Designing a minibinder against a PIN domain-containing protein

The starting design is a 65-residue minibinder that lays two helices against a largely helical surface of its target, a PIN domain-containing protein from Natrialbaceae.

Target sequence: MVLLDSTFLIDLFDEDDDAIAALETFDWRDASVSLITVTEVRRGLPEEKIEEFDSILREVGVVQYTIDEGHCALQEHKRLTEDKKSVDNLDLMVAATAIVADEPILTREPETYEPTQAQTQSY

Starting binder sequence: MSSEEEFKEELMEQFVEAFEELLDASEDEEEKEALLDMFEDILKVFFGGYEKAREAFEEIVEKYL

The two are predicted to dock like this:
Amino acid sequence: MVLLDSTFLIDLFDEDDDAIAALETFDWRDASVSLITVTEVRRGLPEEKIEEFDSILREVGVVQYTIDEGHCALQEHKRLTEDKKSVDNLDLMVAATAIVADEPILTREPETYEPTQAQTQSY
Amino acid sequence: MSSEEEFKEELMEQFVEAFEELLDASEDEEEKEALLDMFEDILKVFFGGYEKAREAFEEIVEKYL
């Protein structure tokens, strides 16, 4: 089970060879997407691509954003601040979703989450 | 989904509910500020523009600050 982030989905929509190859290694039903990623990717898509994205959302597990994820994000924010590190808020919320779900993030940019406790896989 | 606005409202409601519960539980002003910053950032992405996200954000800020 892997959590797909926005970099993976954007690369997939751009027909990136590495993203396409990674997609061939798993079933959509074994993948999940955070609510943050749904919001971010969908907003950035041209209108003609939205229906294709929505069809993907019907196949993957959309992970909700509840008090559990929010509390995790807040605790990660506090920990990073104490260490004088920072992660963009949306990336922090994605990381919190992954931590609560106990799933690695499939991402082009594992360095984005490196300061967090989230696990990553690159493609 | 019957409409685009219905879909966006359902997504927004989940974020609002989570942030409201955390803000209700928080007694620390620095903690509240961090929560409001995260909330504002997701709302900005959610609507792409300033107006609707700002209206939702201002409602929450007035309630909790």

The binder's first helix runs from target R42 past Y65 to I67, and its second returns from target K78 past N89 to R43. Every replacement is made in the binder, and the starting design is the first lead. All structures and binding effects here are inferred by computation, not observed.

1. E4Q and E31M replace glutamates that form salt bridges with target R42 and K78, respectively. Is this mutant a downgrade from the current lead? Result: Yes, a large predicted downgrade. Q4 only grazes target R42, while M31 retains target L74 but loses K78. Lost charge pairing at one or both sites is the likely cost.

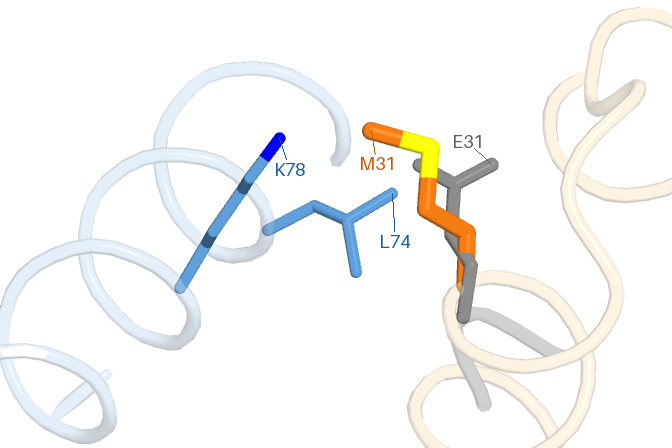
E31M beside target L74 and K78, with the old side chain gray, the new one orange and target residues blue. In every panel, a dashed line is a polar contact in that particular model; the description keeps to bonds found in a majority of the models.

2. Binder F7 rests on target R42, and binder L35 on target L74. Following F7I and L35V, how does modelled binding compare with the current lead's? Result: It is predicted to be worse. Both contacts survive, but binder I42 loses target I36 as other contacts form nearby. The smaller, beta-branched side chains may shift how the helices sit.

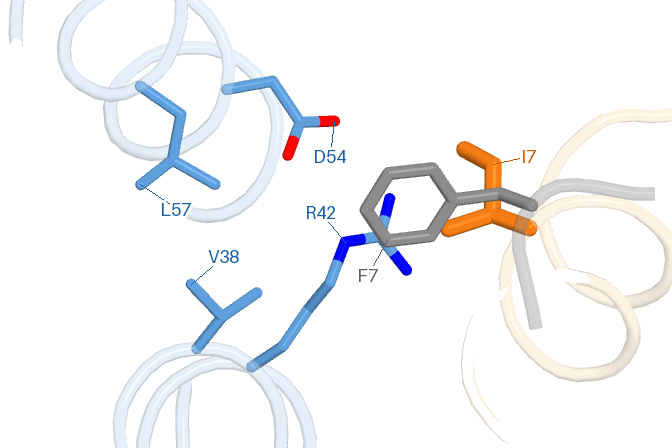
F7I among target V38, R42, D54 and L57.

3. Q14E and D41G change residues that hydrogen-bond to target Q64 and N89, respectively. Is the pair expected to strengthen, weaken or preserve binding? Result: Weaken it greatly, by this estimate. No reliable bound arrangement emerges, so contacts cannot explain the result. Glycine may contribute by removing a hydrogen-bonding side chain and loosening the second helix.

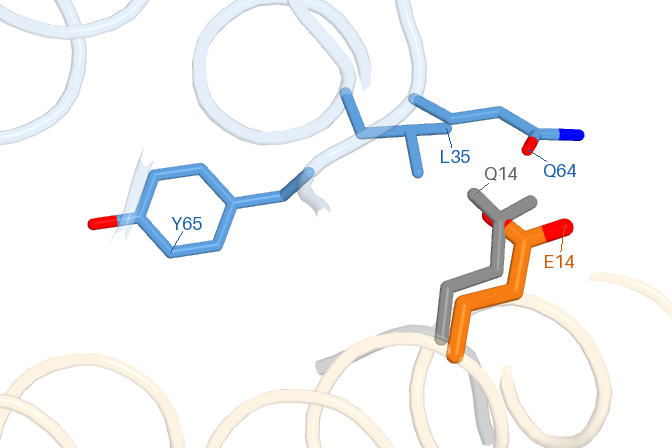
Q14E near target L35, Q64 and Y65.

4. Binder A18 touches target Y65 and T66, binder I42 nestles among target I36, T39, L90 and M93, and binder V45 meets target T39, E40 and L90. Is the A18S, I42Q, V45Q mutant a weaker or stronger predicted partner? Result: Much weaker, the prediction suggests. S18 and Q45 hydrogen-bond to the target backbone, but Q42 keeps only target L90. The new bonds probably cannot repay the loss of hydrophobic packing.

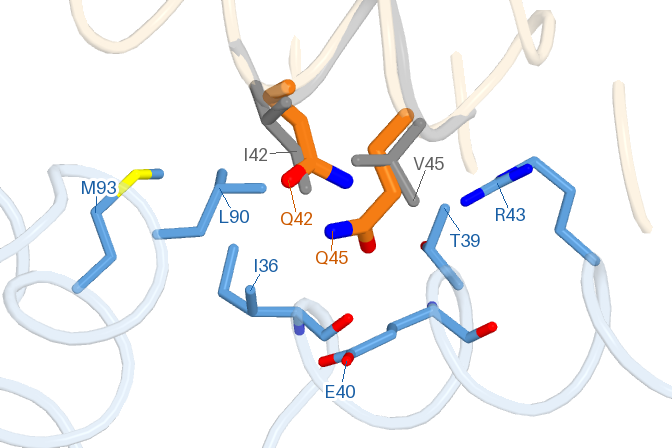
V45Q and I42Q with target I36, T39, E40, R43, L90 and M93.

5. L11M, E21K and L35Y alter residues lying against target L35, I67 and L74, respectively. Should this mutant count as a downgrade? Result: No, a predicted upgrade, and it becomes the current lead with all three replacements. M11 reaches target V38 and T39 as well as L35, K21 only brushes target I67, and Y35 stays on target L74. Binder M38 also gains target M93. Flexible methionine may fit the surface better at position 11, though no replacement can be credited alone.

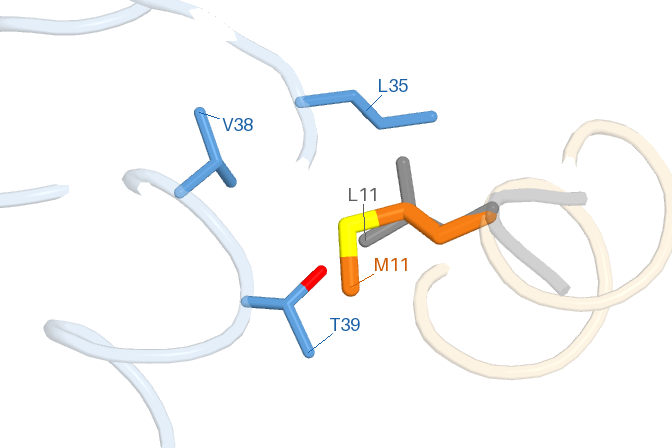
L11M beside target L35, V38 and T39.

6. Binder E4 and E31 pair with target R42 and K78, while binder F47 skims target R43. After E4T, E31L and F47I, how does the mutant compare with the current lead? Result: It is predicted to bind far worse. Its placement on the target is uncertain. Leucine cannot pair with the charge of target K78, which may be part of the cause.

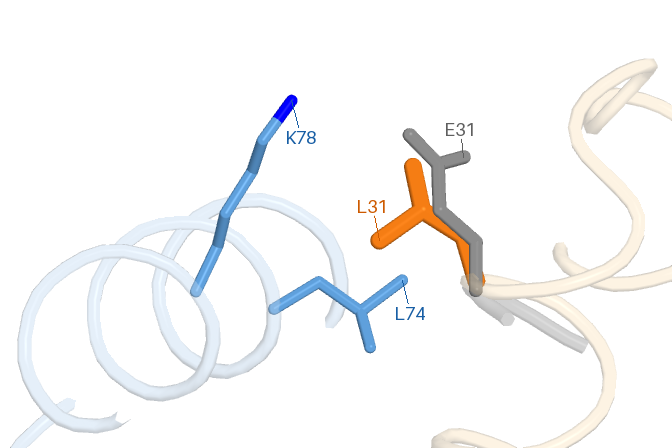
E31L beside target L74 and K78.

7. Binder L22 sits against target I67 and G70, binder D41 hydrogen-bonds to target N89, and binder G48 grazes target R43. What is the best estimate for L22Y, D41T and G48A together? Result: They sharply weaken predicted binding. There is no dependable complex to inspect, but tyrosine may be too bulky at position 22, and threonine may be a poor substitute for aspartate's hydrogen bond.

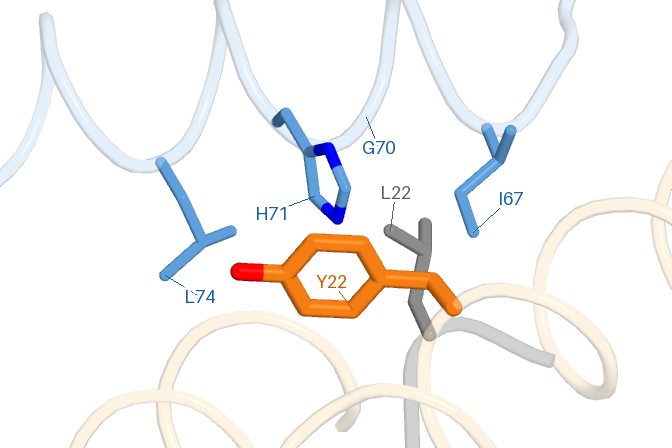
L22Y with target I67, G70, H71 and L74.

8. Binder E4 pairs with target R42, binder Q14 hydrogen-bonds to target Q64, and binder A34 scarcely reaches target L74 and H77. Do E4A, Q14E and A34V make a weaker or stronger modelled partner? Result: Apparently neither, as computed, so the current lead stays. The salt bridge and hydrogen bond disappear, while V34 settles against target L74 and H77. Either those polar contacts matter little or the added packing offsets their loss.

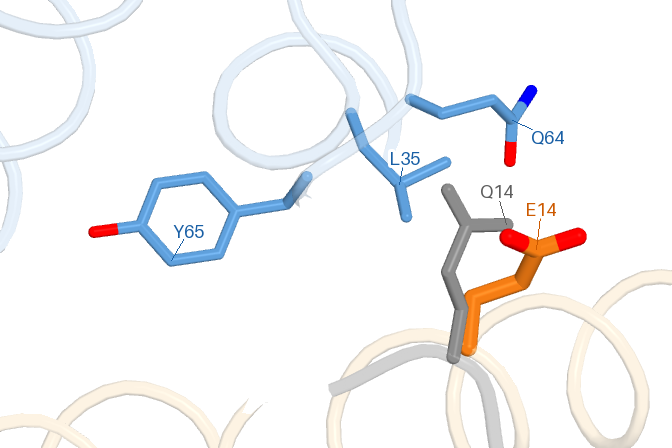
Q14E near target L35, Q64 and Y65.

9. Binder M11 covers target L35, V38 and T39, and binder M38 spans target A73, H77, N89 and M93. Is M11Y with M38I a downgrade? Result: Yes, a large one in the prediction. Y11 loses target T39 and I38 loses target A73 and H77, although binder D37 gains a hydrogen bond to target N89. A rigid ring and a short branched chain probably follow these surfaces less well than methionine.

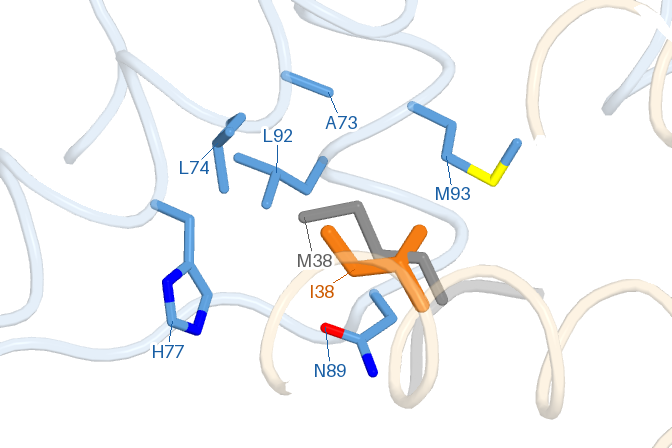
M38I among target A73, H77, N89 and M93.

10. Binder E31 touches target L74 and pairs with target K78, while binder F47 lightly meets target R43. Following E31D and F47W, how does the mutant compare with the current lead? Result: It is predicted to bind better, and both replacements are carried forward. D31 keeps the packing and the salt bridge, whereas W47 makes no lasting target contact. The contacts do not explain the gain, though the shorter acid might hold the bridge with less loss of flexibility.

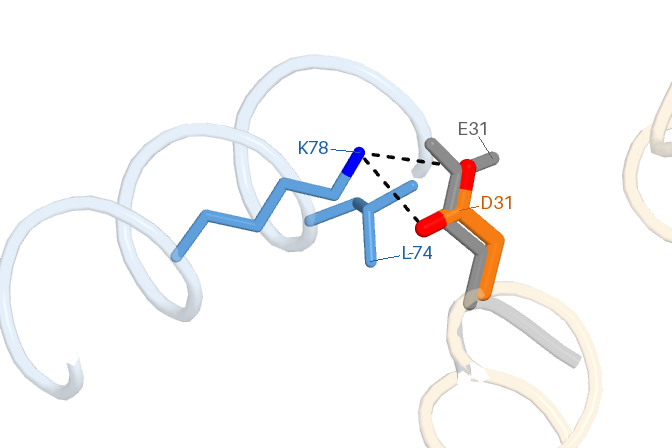
E31D beside target L74 and K78.

11. Binder E4 forms a salt bridge with target R42, and binder Y50, in a loop, has no persistent target contact. Are E4Q and Y50K expected to strengthen, weaken or preserve binding? Result: Weaken it, by this estimate. Q4 merely brushes target R42 and I50, and K50 finds no regular partner. The lost bridge may contribute, but mutant 8 tolerates that loss, so Y50K could also matter through the binder's own fold.

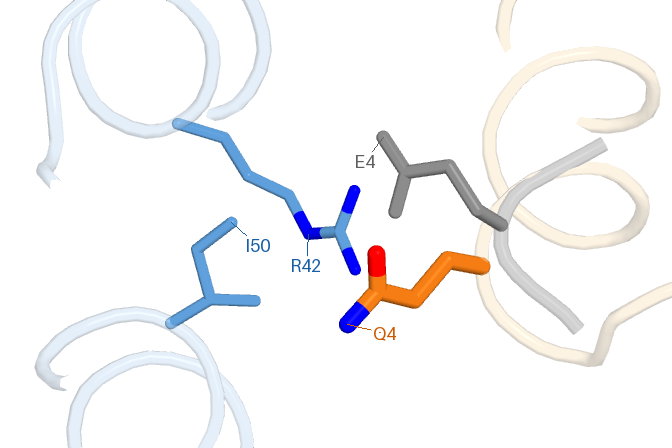
E4Q near target R42 and I50.

12. Binder K21 now leans on target I67, and binder L22 on target I67 and G70. Is the K21N, L22F mutant a weaker or stronger predicted partner? Result: Much weaker, as modelled. N21 keeps target I67, but F22 loses it, and the distant binder I42 loses target I36 and T39. The larger ring may tilt the binder away from its central contacts.

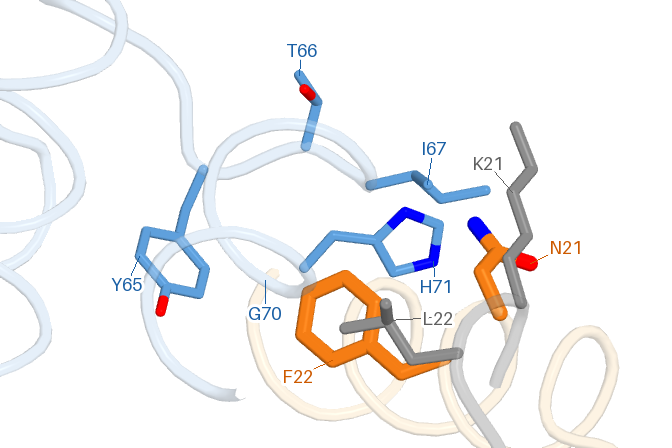
L22F and K21N with target Y65, T66, I67, G70 and H71.

13. Binder E4 pairs with target R42, binder I42 contacts target I36, T39, L90 and M93, and binder G48 has no consistent partner. Do E4Q, I42L and G48H amount to a downgrade? Result: Yes, a steep predicted downgrade. Q4 hydrogen-bonds to target R42, H48 remains unengaged, and L42 loses target T39 and M93. Binder F15 also loses target M93. Leucine's different branching seems to fit poorly, though the other replacements may share the blame.

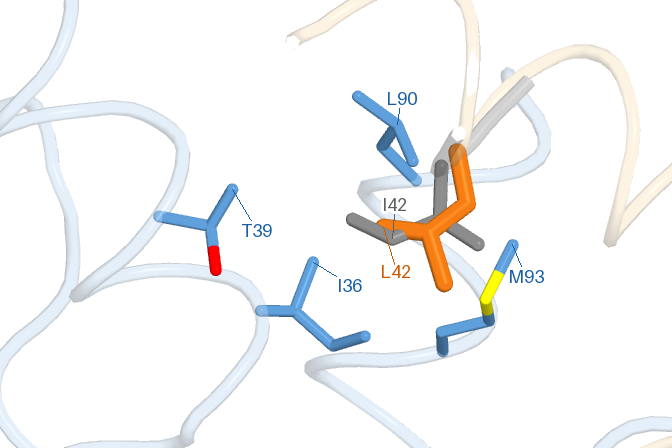
I42L among target I36, T39, L90 and M93.

14. Binder V45 lies against target T39 and R43, and binder F46 against target T39. After V45R and F46L, how does modelled binding compare with the current lead's? Result: It is computed to be far worse. R45 gains a salt bridge with target D88, and L46 touches target T39 and E40. However, binder F15, F19 and M38 lose target L35, Y65 and A73, respectively. The local gains appear to come at the expense of packing elsewhere.

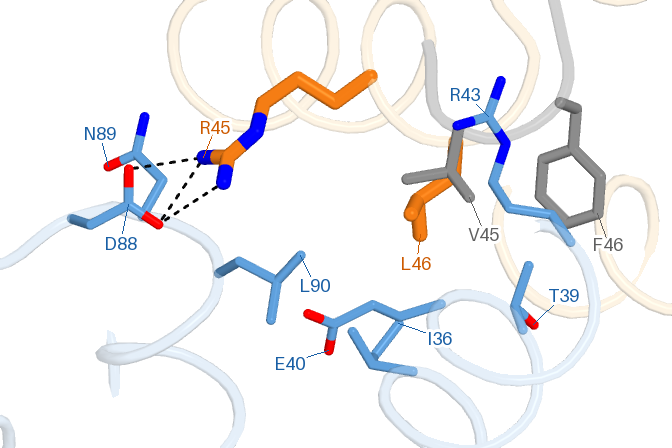
V45R and F46L with target T39, E40, R43, D88 and L90.

15. Binder F19 touches target Y65 and M93, binder L22 meets target I67 and G70, and binder Y35 covers target L74. What is the best estimate for F19Y, L22I and Y35F? Result: They greatly weaken predicted binding. The mutant cannot be placed with confidence, leaving the cause open. A buried hydroxyl at position 19 or altered branching at position 22 could disturb the fit.

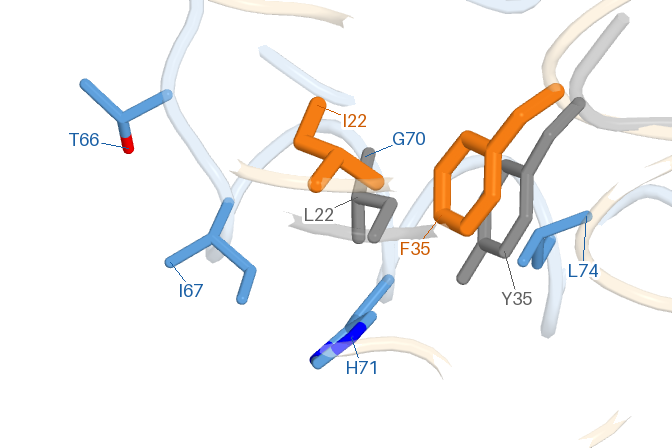
L22I and Y35F near target T66, I67, G70, H71 and L74.

16. Binder F15 sits among target L35, I36, Y65 and M93, while binder A34 just reaches target L74 and H77. Do F15R and A34H make a weaker or stronger modelled partner? Result: Far weaker, according to the prediction. No trustworthy arrangement is found. Placing charged arginine in a hydrophobic patch is a plausible cause, although histidine could also crowd its neighbors.

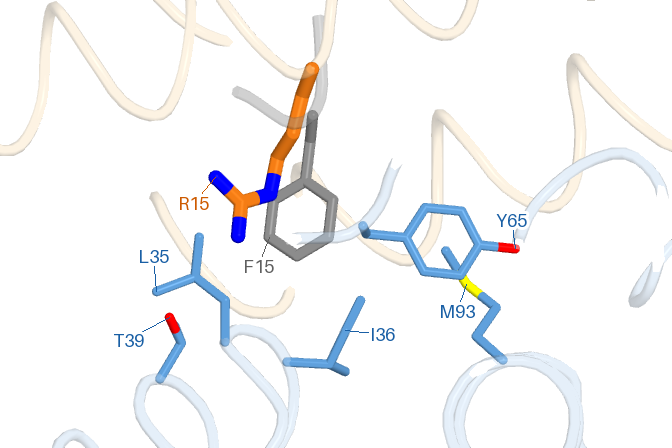
F15R among target L35, I36, T39, Y65 and M93.

17. Binder A18 rests on target Y65 and T66, and binder I42 on target I36, T39, L90 and M93. Is A18T with I42L a downgrade from the current lead? Result: Yes, a predicted downgrade. T18 keeps its packing and adds a hydrogen bond to the backbone of target Y65. As in mutant 13, L42 loses target T39 and M93, suggesting that shape matters here as well as hydrophobicity.

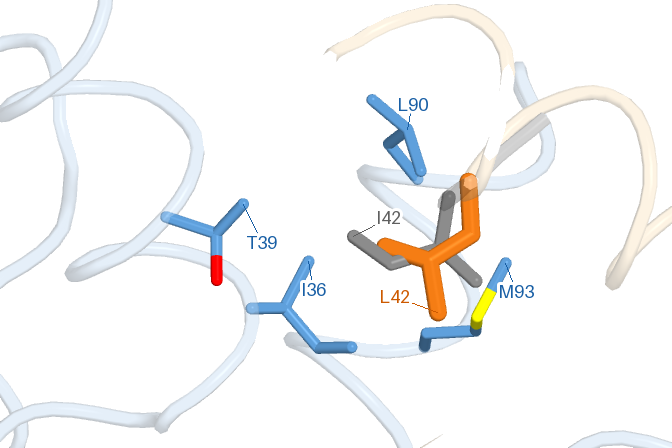
I42L with target I36, T39, L90 and M93.

The best design overall is mutant 10, which carries L11M, E21K, E31D, L35Y and F47W. Its interface is modelled with confidence, and it is predicted to bind better than the starting design.

Final binder sequence: MSSEEEFKEEMMEQFVEAFEKLLDASEDEEDKEAYLDMFEDILKVFWGGYEKAREAFEEIVEKYL

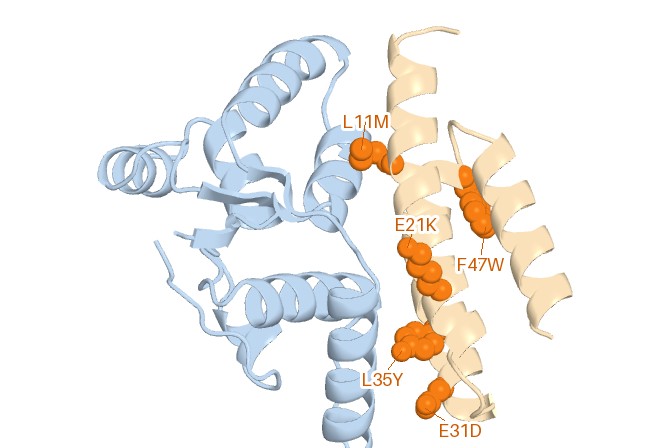
The whole final complex, with the target pale blue, the binder pale orange and side chains that differ from the start as orange spheres.

Because every mutant combines replacements, the preferences of individual positions remain inferences. The predictions favor a hydrophobic center, with binder F15 and F19 against target Y65 and M93, and isoleucine at binder position 42 among target I36, T39, L90 and M93. Around it they favor flexible methionines at binder positions 11 and 38, leucine at 22, tyrosine at 35, and nonpolar V45 and F46 over target T39. The favored polar anchors are an acid at binder position 31 for target K78 and aspartate at 41 for target N89. The polar contacts of binder E4 and Q14 look more negotiable, at least alongside A34V.

The predictions argue against polar or charged side chains in the center, a neutral residue at position 31, and rings or altered branching at position 22. They also discourage leucine at position 42, and any new hydrogen bond or salt bridge gained at the expense of central packing.